# Reading the interface between a minibinder and a PRC-barrel domain

The target is a PRC-barrel domain-containing protein from an Actinomycetes bacterium: MRLREAYGRKVVSTDDAKTIGRLEAFVIDAERRSVVGLRLAKVQGDRPFLSWSDLQGFGADAVTVPGAGVLRLATGEAEERAASKGFQPIGKLVLSEWGTVLGKVEDVDFDEGSGALVGFDLGAAGSVASDRLLGLGSYAVVVRDVPPGETAPGGP

The starting design is a 76-residue minibinder: DELRREFVREIILWVAELEGVNREVVREILKALQAFLQSPKAGDKYVEKLKKLLLEIGERSFARKIERVIERLEEQ

Structure prediction before any mutation:
Amino acid sequence: MRLREAYGRKVVSTDDAKTIGRLEAFVIDAERRSVVGLRLAKVQGDRPFLSWSDLQGFGADAVTVPGAGVLRLATGEAEERAASKGFQPIGKLVLSEWGTVLGKVEDVDFDEGSGALVGFDLGAAGSVASDRLLGLGSYAVVVRDVPPGETAPGGP
Amino acid sequence: DELRREFVREIILWVAELEGVNREVVREILKALQAFLQSPKAGDKYVEKLKKLLLEIGERSFARKIERVIERLEEQ
Repeated sequence: MRLREAYGRKVVSTDDAKTIGRLEAFVIDAERRSVVGLRLAKVQGDRPFLSWSDLQGFGADAVTVPGAGVLRLATGEAEERAASKGFQPIGKLVLSEWGTVLGKVEDVDFDEGSGALVGFDLGAAGSVASDRLLGLGSYAVVVRDVPPGETAPGGP
Repeated sequence: DELRREFVREIILWVAELEGVNREVVREILKALQAFLQSPKAGDKYVEKLKKLLLEIGERSFARKIERVIERLEEQ
């Protein structure tokens, strides 16, 4: 599934068929290379976070949970930061681990069953498989690449 | 070479997390890192430029790490 498609998707509790919020941000763990949580907009109260493990499904029309009781506060400042606009991957510069600019993230593919990241779409610059991901920060995404001066394509 | 690669990777991962830093300064840091990595006898100019840029954004600890890396490379 594409991250761009998922923004604004309604979140529905299945125990009472109510919309409890809308998907606002992804919480991505770069070490696990997975979506581990969601931040919602338009939530009643002050608990906008969901853990990925509490989802019943991540569908094309709605994200489903058993009930509004799975909504929580952030587990800490790190989760708040990870959910912030500045940490969302779309639009990020993509750097190799050696500092070469590879492009910008146009979209991200993830597995809607597990939350595992599949790849980063850089548009005309191509795509980068998620197993190359080394870091996701506010400034850039960092990916593995061939060490300079070995069998790499012709640099000086 | 392995020590230089590890150091550059560490700084690149740190650069990825920068907030509110002047984009031109970051671009100059990236250029200096690439020159440092590809020029084993990268003279004092790349080292001094990188150190100055890191200090400009308040990163004294990485500036000192660069000095230590250069010392190790000169011993080899």

Every structure and binding effect described here is computed, not measured.

The site centres on two target loops, one bearing E97, W98, G99 and T100, the other S138, Y139 and A140. Nearby target strands supply the hydrophobic L95, L134 and V142, and the target's tail adds P147, P148 and E150. The binder meets this surface with its first two helices and the loop between them.

Each mutant is made from, and compared with, the best design so far, called the parent. Edits are always in the binder, and target residues are identified as such.

## The two helices and their connecting loop

Q: Could you say whether V8A is predicted to be a favourable change for binding the target?

A: No, the prediction is unfavourable. In the parent, V8 on helix 1 rests against target W98. Alanine has two fewer methyl groups and probably covers that broad indole ring less well. The mutant cannot be placed reliably on the target, so its contacts are unknown. V8 stays.

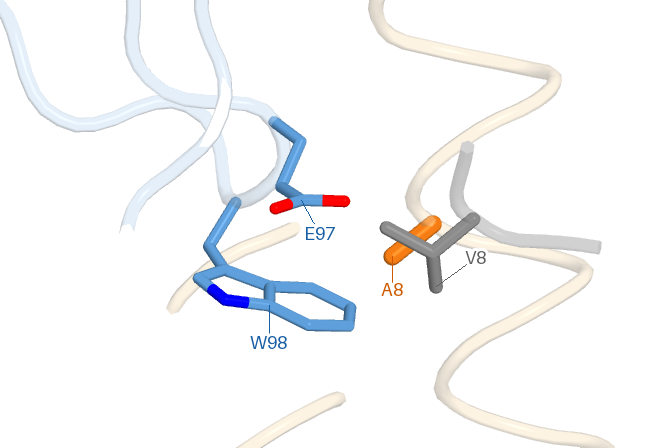
V8A beside target E97 and W98, with the old side chain in gray, the new one in orange and target residues in blue. Here and below, any dashes link polar atoms that lie close in one sampled model; the text counts only contacts that most of the models share.

Q: What is the predicted binding outcome of R23S?

A: An improvement. R23 on helix 2 only grazes target Y139, and serine does the same. A long, positively charged side chain gives way to a small neutral one, but the contacts do not explain the gain. R23S joins the parent.

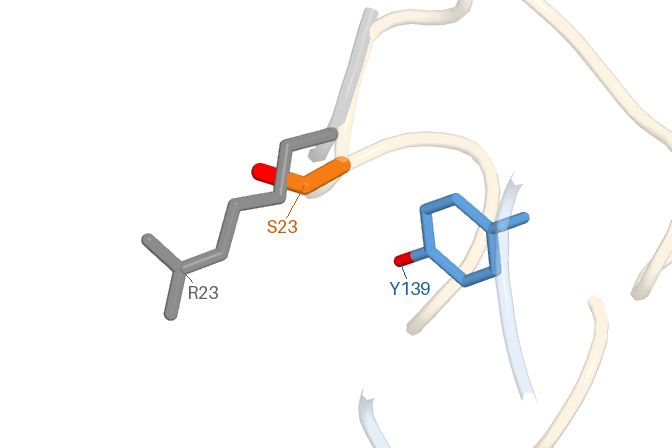
R23S beside target Y139.

Q: Is modelled binding better after V8F, E17N, L18S and E19Y together, or not?

A: It is far worse, and no trustworthy bound arrangement emerges. Before the edits, V8 meets target W98, while E17 and L18 make backbone hydrogen bonds with target S138 and E19 leans on it. Phenylalanine may crowd the tryptophan, or the other edits may disturb the turn out of helix 1. Their effects cannot be separated, and all four are dropped.

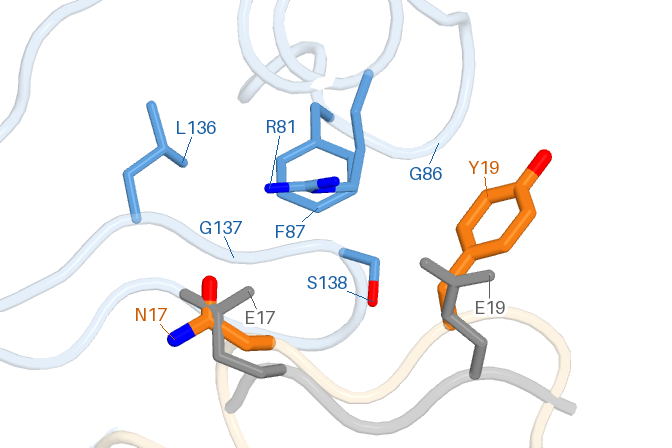
E17N and E19Y with target R81, G86, F87, L136, G137 and S138.

Q: Are R5F, I12T, L13F and V15I together likely to make the binder stickier toward the target?

A: Yes, it is predicted to be stickier. All four lie on helix 1. F5 gives up arginine's salt bridge with target E150 but still meets target W98 and P147, whose rings are natural partners for an aromatic side chain. T12 loses isoleucine's contact with target W98, reaches target L95 and adds a hydrogen bond to the backbone of target G99. F13 presents a larger hydrophobic group to the same target L134 and V142, and I15 stays against target Y139.

Helix 2 adjusts too: L30 now touches target G99, Q34 hydrogen-bonds to the backbone of target W98, and L37 loses contact with that tryptophan. Fuller packing and the new hydrogen bonds plausibly help, though no single edit can take the credit. All four are carried forward.

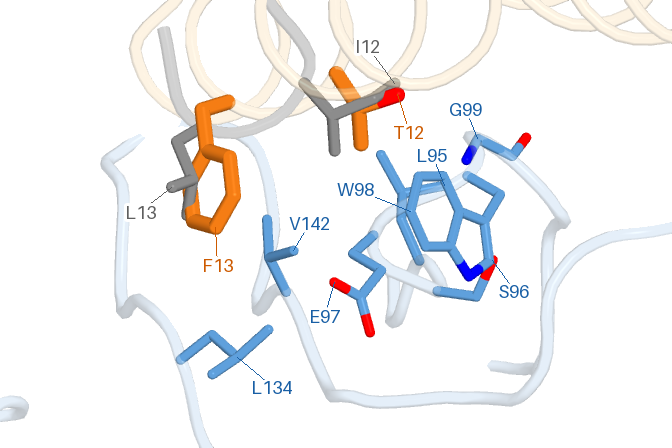
I12T and L13F with target L95, S96, E97, W98, G99, L134 and V142.

## The binder's loops

Q: Is predicted binding impaired by E19T?

A: No, it is preserved. In the current parent, E19 forms a salt bridge with target R81 and lies against target S138. The shorter, uncharged threonine loses the bridge and only brushes the serine. The ion pair seems to contribute little, as is common where water competes for the charges. The parent keeps E19.

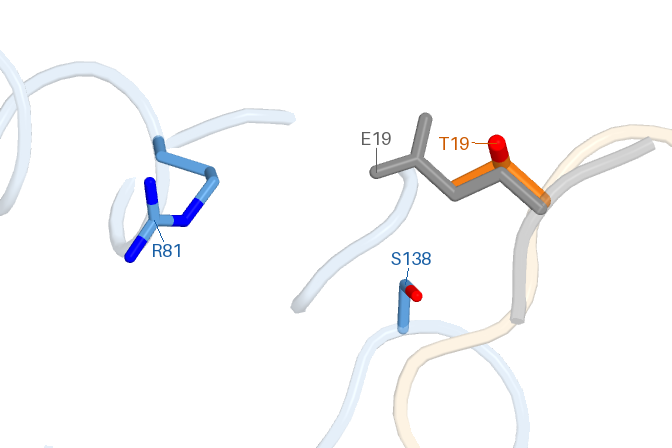
E19T with target R81 and S138.

Q: Might the E59L mutant be expected to bind the target more poorly?

A: No, binding is expected to be similar. Position 59 sits in a loop where neither glutamate nor leucine makes lasting contact with the target, so the added hydrophobic surface presumably finds no partner there. The edit is not kept.

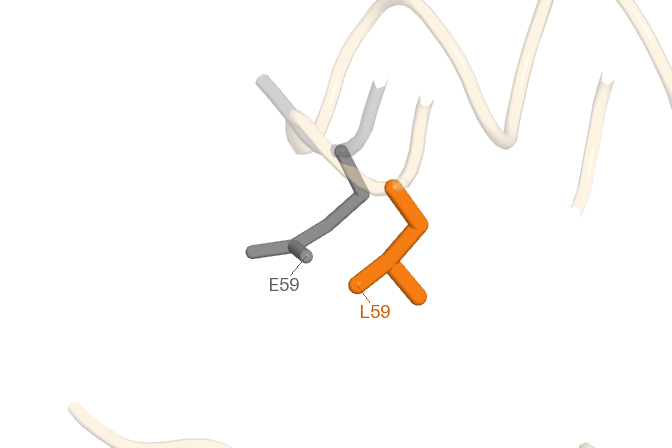
E59L, with no target residue near enough to draw.

Q: Could you say whether E19S is a favourable change for predicted binding?

A: It is neutral, neither favourable nor harmful. Serine, like threonine, gives up the salt bridge with target R81 and most of the contact with target S138. The two results suggest that a small polar residue serves here about as well as glutamate. The parent is unchanged.

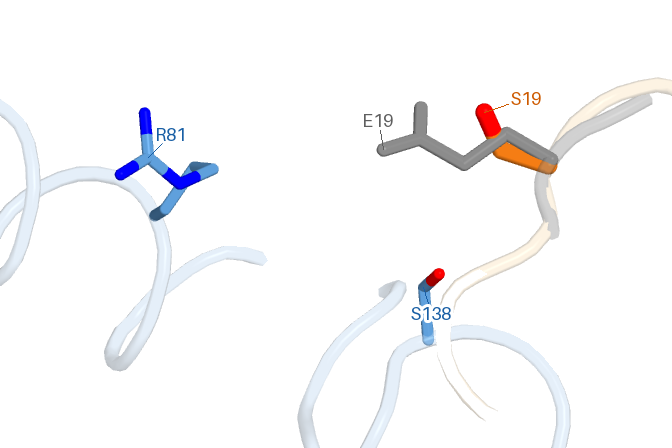
E19S with target R81 and S138.

## The helices and the surface around target L95 and W98

Q: What is the computed binding outcome of L30E?

A: A large reduction. L30 on helix 2 nestles against target L95 and G99. Glutamate trades that packing for a hydrogen bond to target Y139. Meanwhile V21 loses contact with that tyrosine, and L37 with target P148. Placing a charge in a nonpolar patch probably costs much more than the hydrogen bond returns. L30 stays.

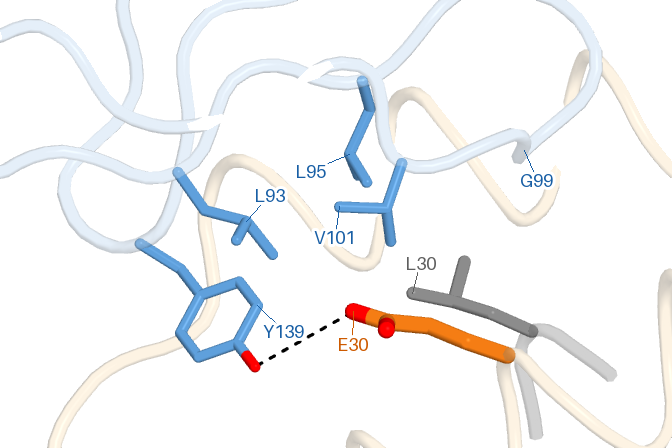
L30E among target L93, L95, G99, V101 and Y139.

Q: Is predicted binding better after R9N, or not?

A: Not better, but essentially unchanged. R9 on helix 1 lies along target E97 and W98 and forms a salt bridge with the glutamate. Asparagine still touches target W98 and instead hydrogen-bonds to the backbone of target E97. One polar contact appears to stand in for the other. The parent keeps R9.

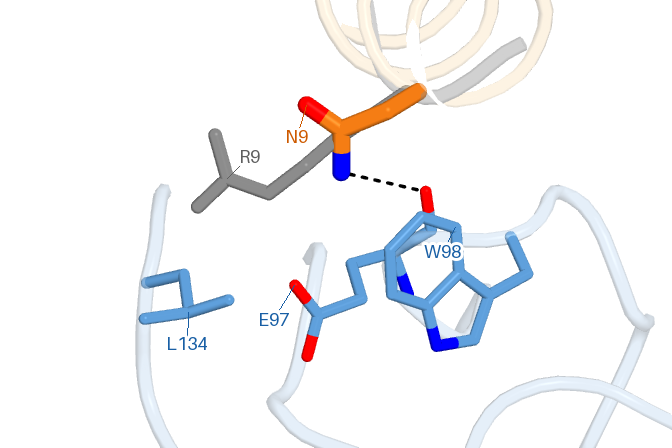
R9N with target E97, W98 and L134.

Q: Is K49R likely to make the binder stickier toward the target?

A: No, predicted binding is about the same. This helix 3 edit preserves the positive charge, and neither side chain engages the target consistently, which likely accounts for the lack of effect. K49 stays.

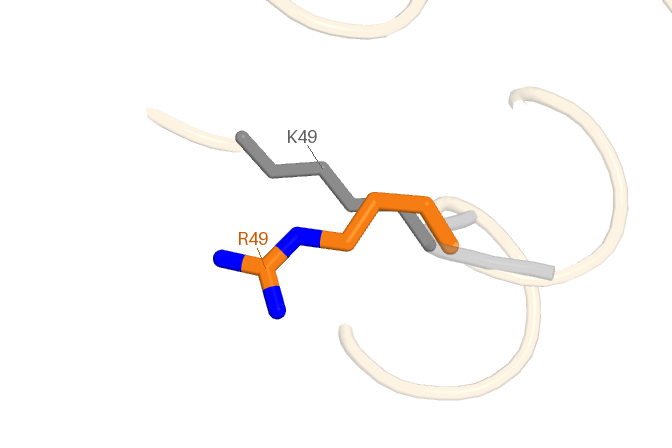
K49R, with no target residue near enough to draw.

Q: Is modelled binding impaired by L30F?

A: Yes, impaired. Phenylalanine meets target L95 and G99, just as leucine does. A helical turn away, Q34 loses its hydrogen bond to target T100 and gains one to the backbone of target G99. This suggests that the bulkier ring alters how helix 2 sits. Taken with L30E, it implies that both shape and nonpolar character matter here. The parent keeps leucine.

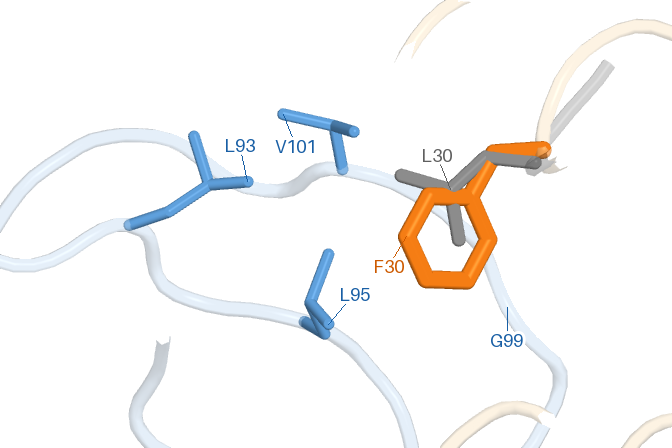
L30F among target L93, L95, G99 and V101.

Q: Might the mutant with F5Y, R9Q, F13Y and V26L be expected to bind the target more poorly?

A: Yes, far poorer binding is expected. Yet the partners hardly change: Y5 keeps target W98 and P147, Y13 keeps target L134 and V142, and L26 on helix 2 keeps target Y139. Q9 still touches target W98, with a hydrogen bond to target E97 in place of the salt bridge. Elsewhere, V21 loses contact with target Y139.

These contacts do not explain so large a drop. The new hydroxyls may be costly to bury against nonpolar partners, or L26 may displace V21, but no edit is tested alone. None is kept.

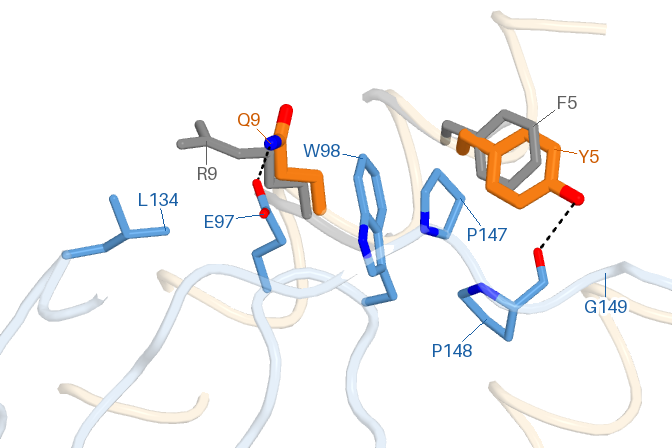
F5Y and R9Q with target E97, W98, L134, P147, P148 and G149.

Q: Could you say whether Q34V is predicted to be a favourable change for binding the target?

A: Yes, the prediction is favourable. Q34 on helix 2 hydrogen-bonds to target T100 and the backbone of target W98. Valine surrenders both bonds and fits against target G99, T100 and P148. L37 regains target W98, while Q38 reaches target P148 and makes a backbone-to-backbone hydrogen bond with target T151. T12 loses contact with target V142.

A compact nonpolar side chain seems to let helix 2 settle against the target's tail, outweighing the lost bonds. Q34V joins the parent.

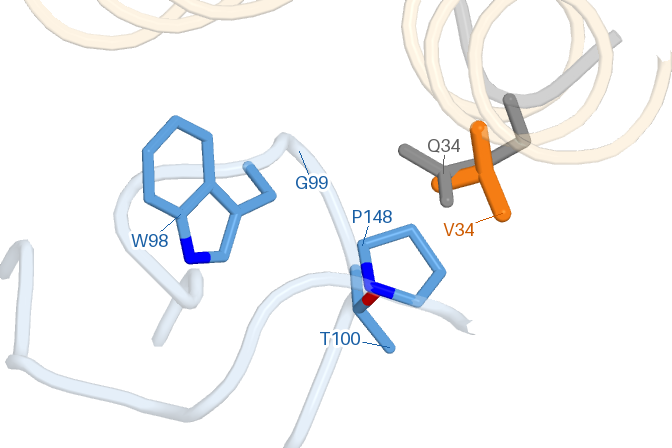
Q34V with target W98, G99, T100 and P148.

Q: What is the predicted binding outcome of L33V?

A: A reduction. L33 on helix 2 has no persistent target contact, and valine only skims target W98. However, the neighbouring V34 loses target T100 and P148, and V21 loses target Y139. Leucine may support the interface indirectly by holding the helix in place, a job less suited to the shorter, less helix-friendly valine. L33 stays.

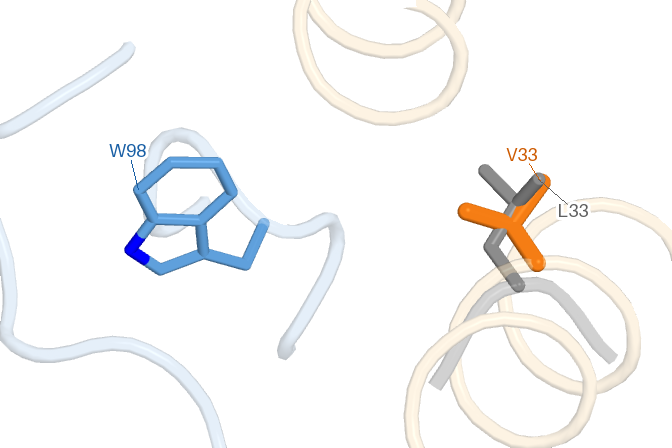
L33V beside target W98.

## The end of helix 1 and the target's S138 loop

Q: Is computed binding better after L18M, or not?

A: Not better, just about the same. Both leucine and methionine at this loop position make a backbone hydrogen bond with target S138. A contact made through the main chain is plausibly indifferent to a swap between similar side chains. The parent keeps L18.

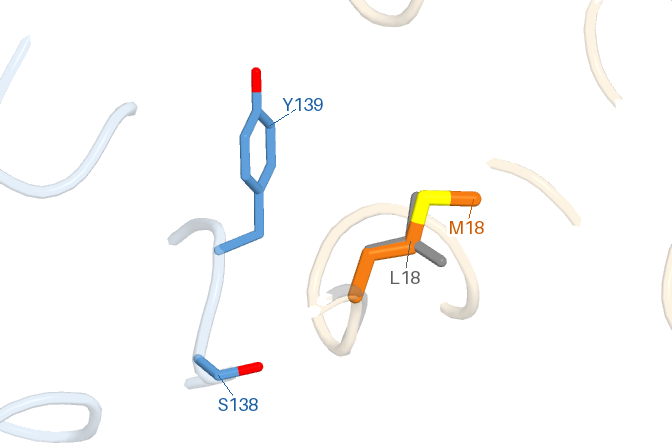
L18M with target S138 and Y139.

Q: Is A16G likely to make the binder stickier toward the target?

A: No, it is predicted to be far less sticky. A16, near the end of helix 1, makes backbone-to-backbone hydrogen bonds with target S138, Y139 and A140 and tucks against that last residue. With glycine, the binder's position on the target becomes uncertain. Glycine has the same backbone bonding groups, but it lacks the methyl and is more flexible, so it may loosen the helix end that aligns those bonds. A16 stays.

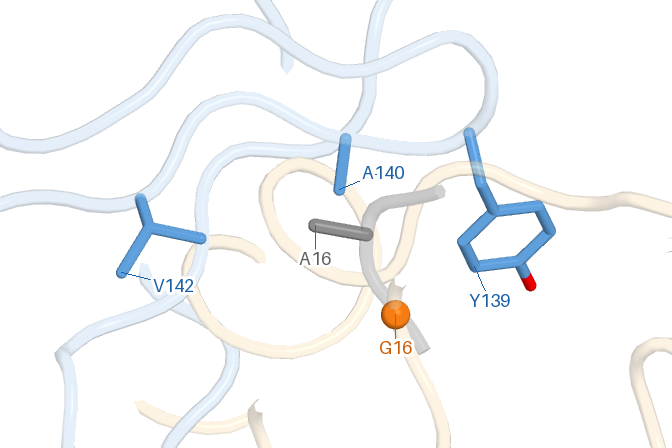
A16G, laid onto the parent's pose, with target Y139, A140 and V142.

## The whole interface

The best design carries R5F, I12T, L13F, V15I, R23S and Q34V. It is predicted to bind far better than the starting design, and its interface is modelled with confidence.

Its sequence is: DELRFEFVREITFWIAELEGVNSEVVREILKALVAFLQSPKAGDKYVEKLKKLLLEIGERSFARKIERVIERLEEQ

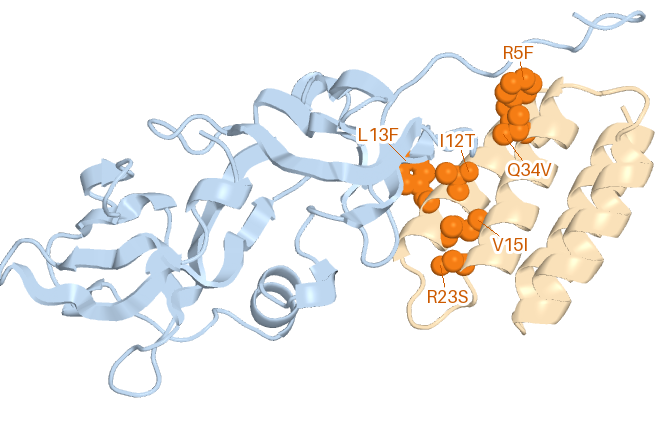
The final complex, with the target in pale blue, the binder in pale orange and side chains that differ from the start as orange spheres.

On helix 1, the predictions favour alanine at 16, where the backbone meets the target's S138 loop, and valine at 8 against target W98. They also favour, as a set, phenylalanines at 5 and 13 on the target's W98/P147 and L134/V142 patches, threonine at 12 bonding to target G99, and isoleucine at 15 on target Y139.

On helix 2, they favour aliphatic side chains of suitable size: leucine at 30 on target L95, valine at 34 against target T100 and P148, and leucine at 33, apparently as support. Serine is preferred to arginine at 23, for reasons the contacts leave open. The salt bridges from positions 9 and 19 each appear replaceable, and the single edits at 18, 49 and 59 make little difference.

The predictions argue against glycine at 16, a negative charge or bulky ring at 30, and smaller side chains at 8 or 33. They also strongly disfavour V8F combined with E17N, L18S and E19Y, and tyrosines at 5 and 13 combined with R9Q and V26L, though the cause within each set is unresolved.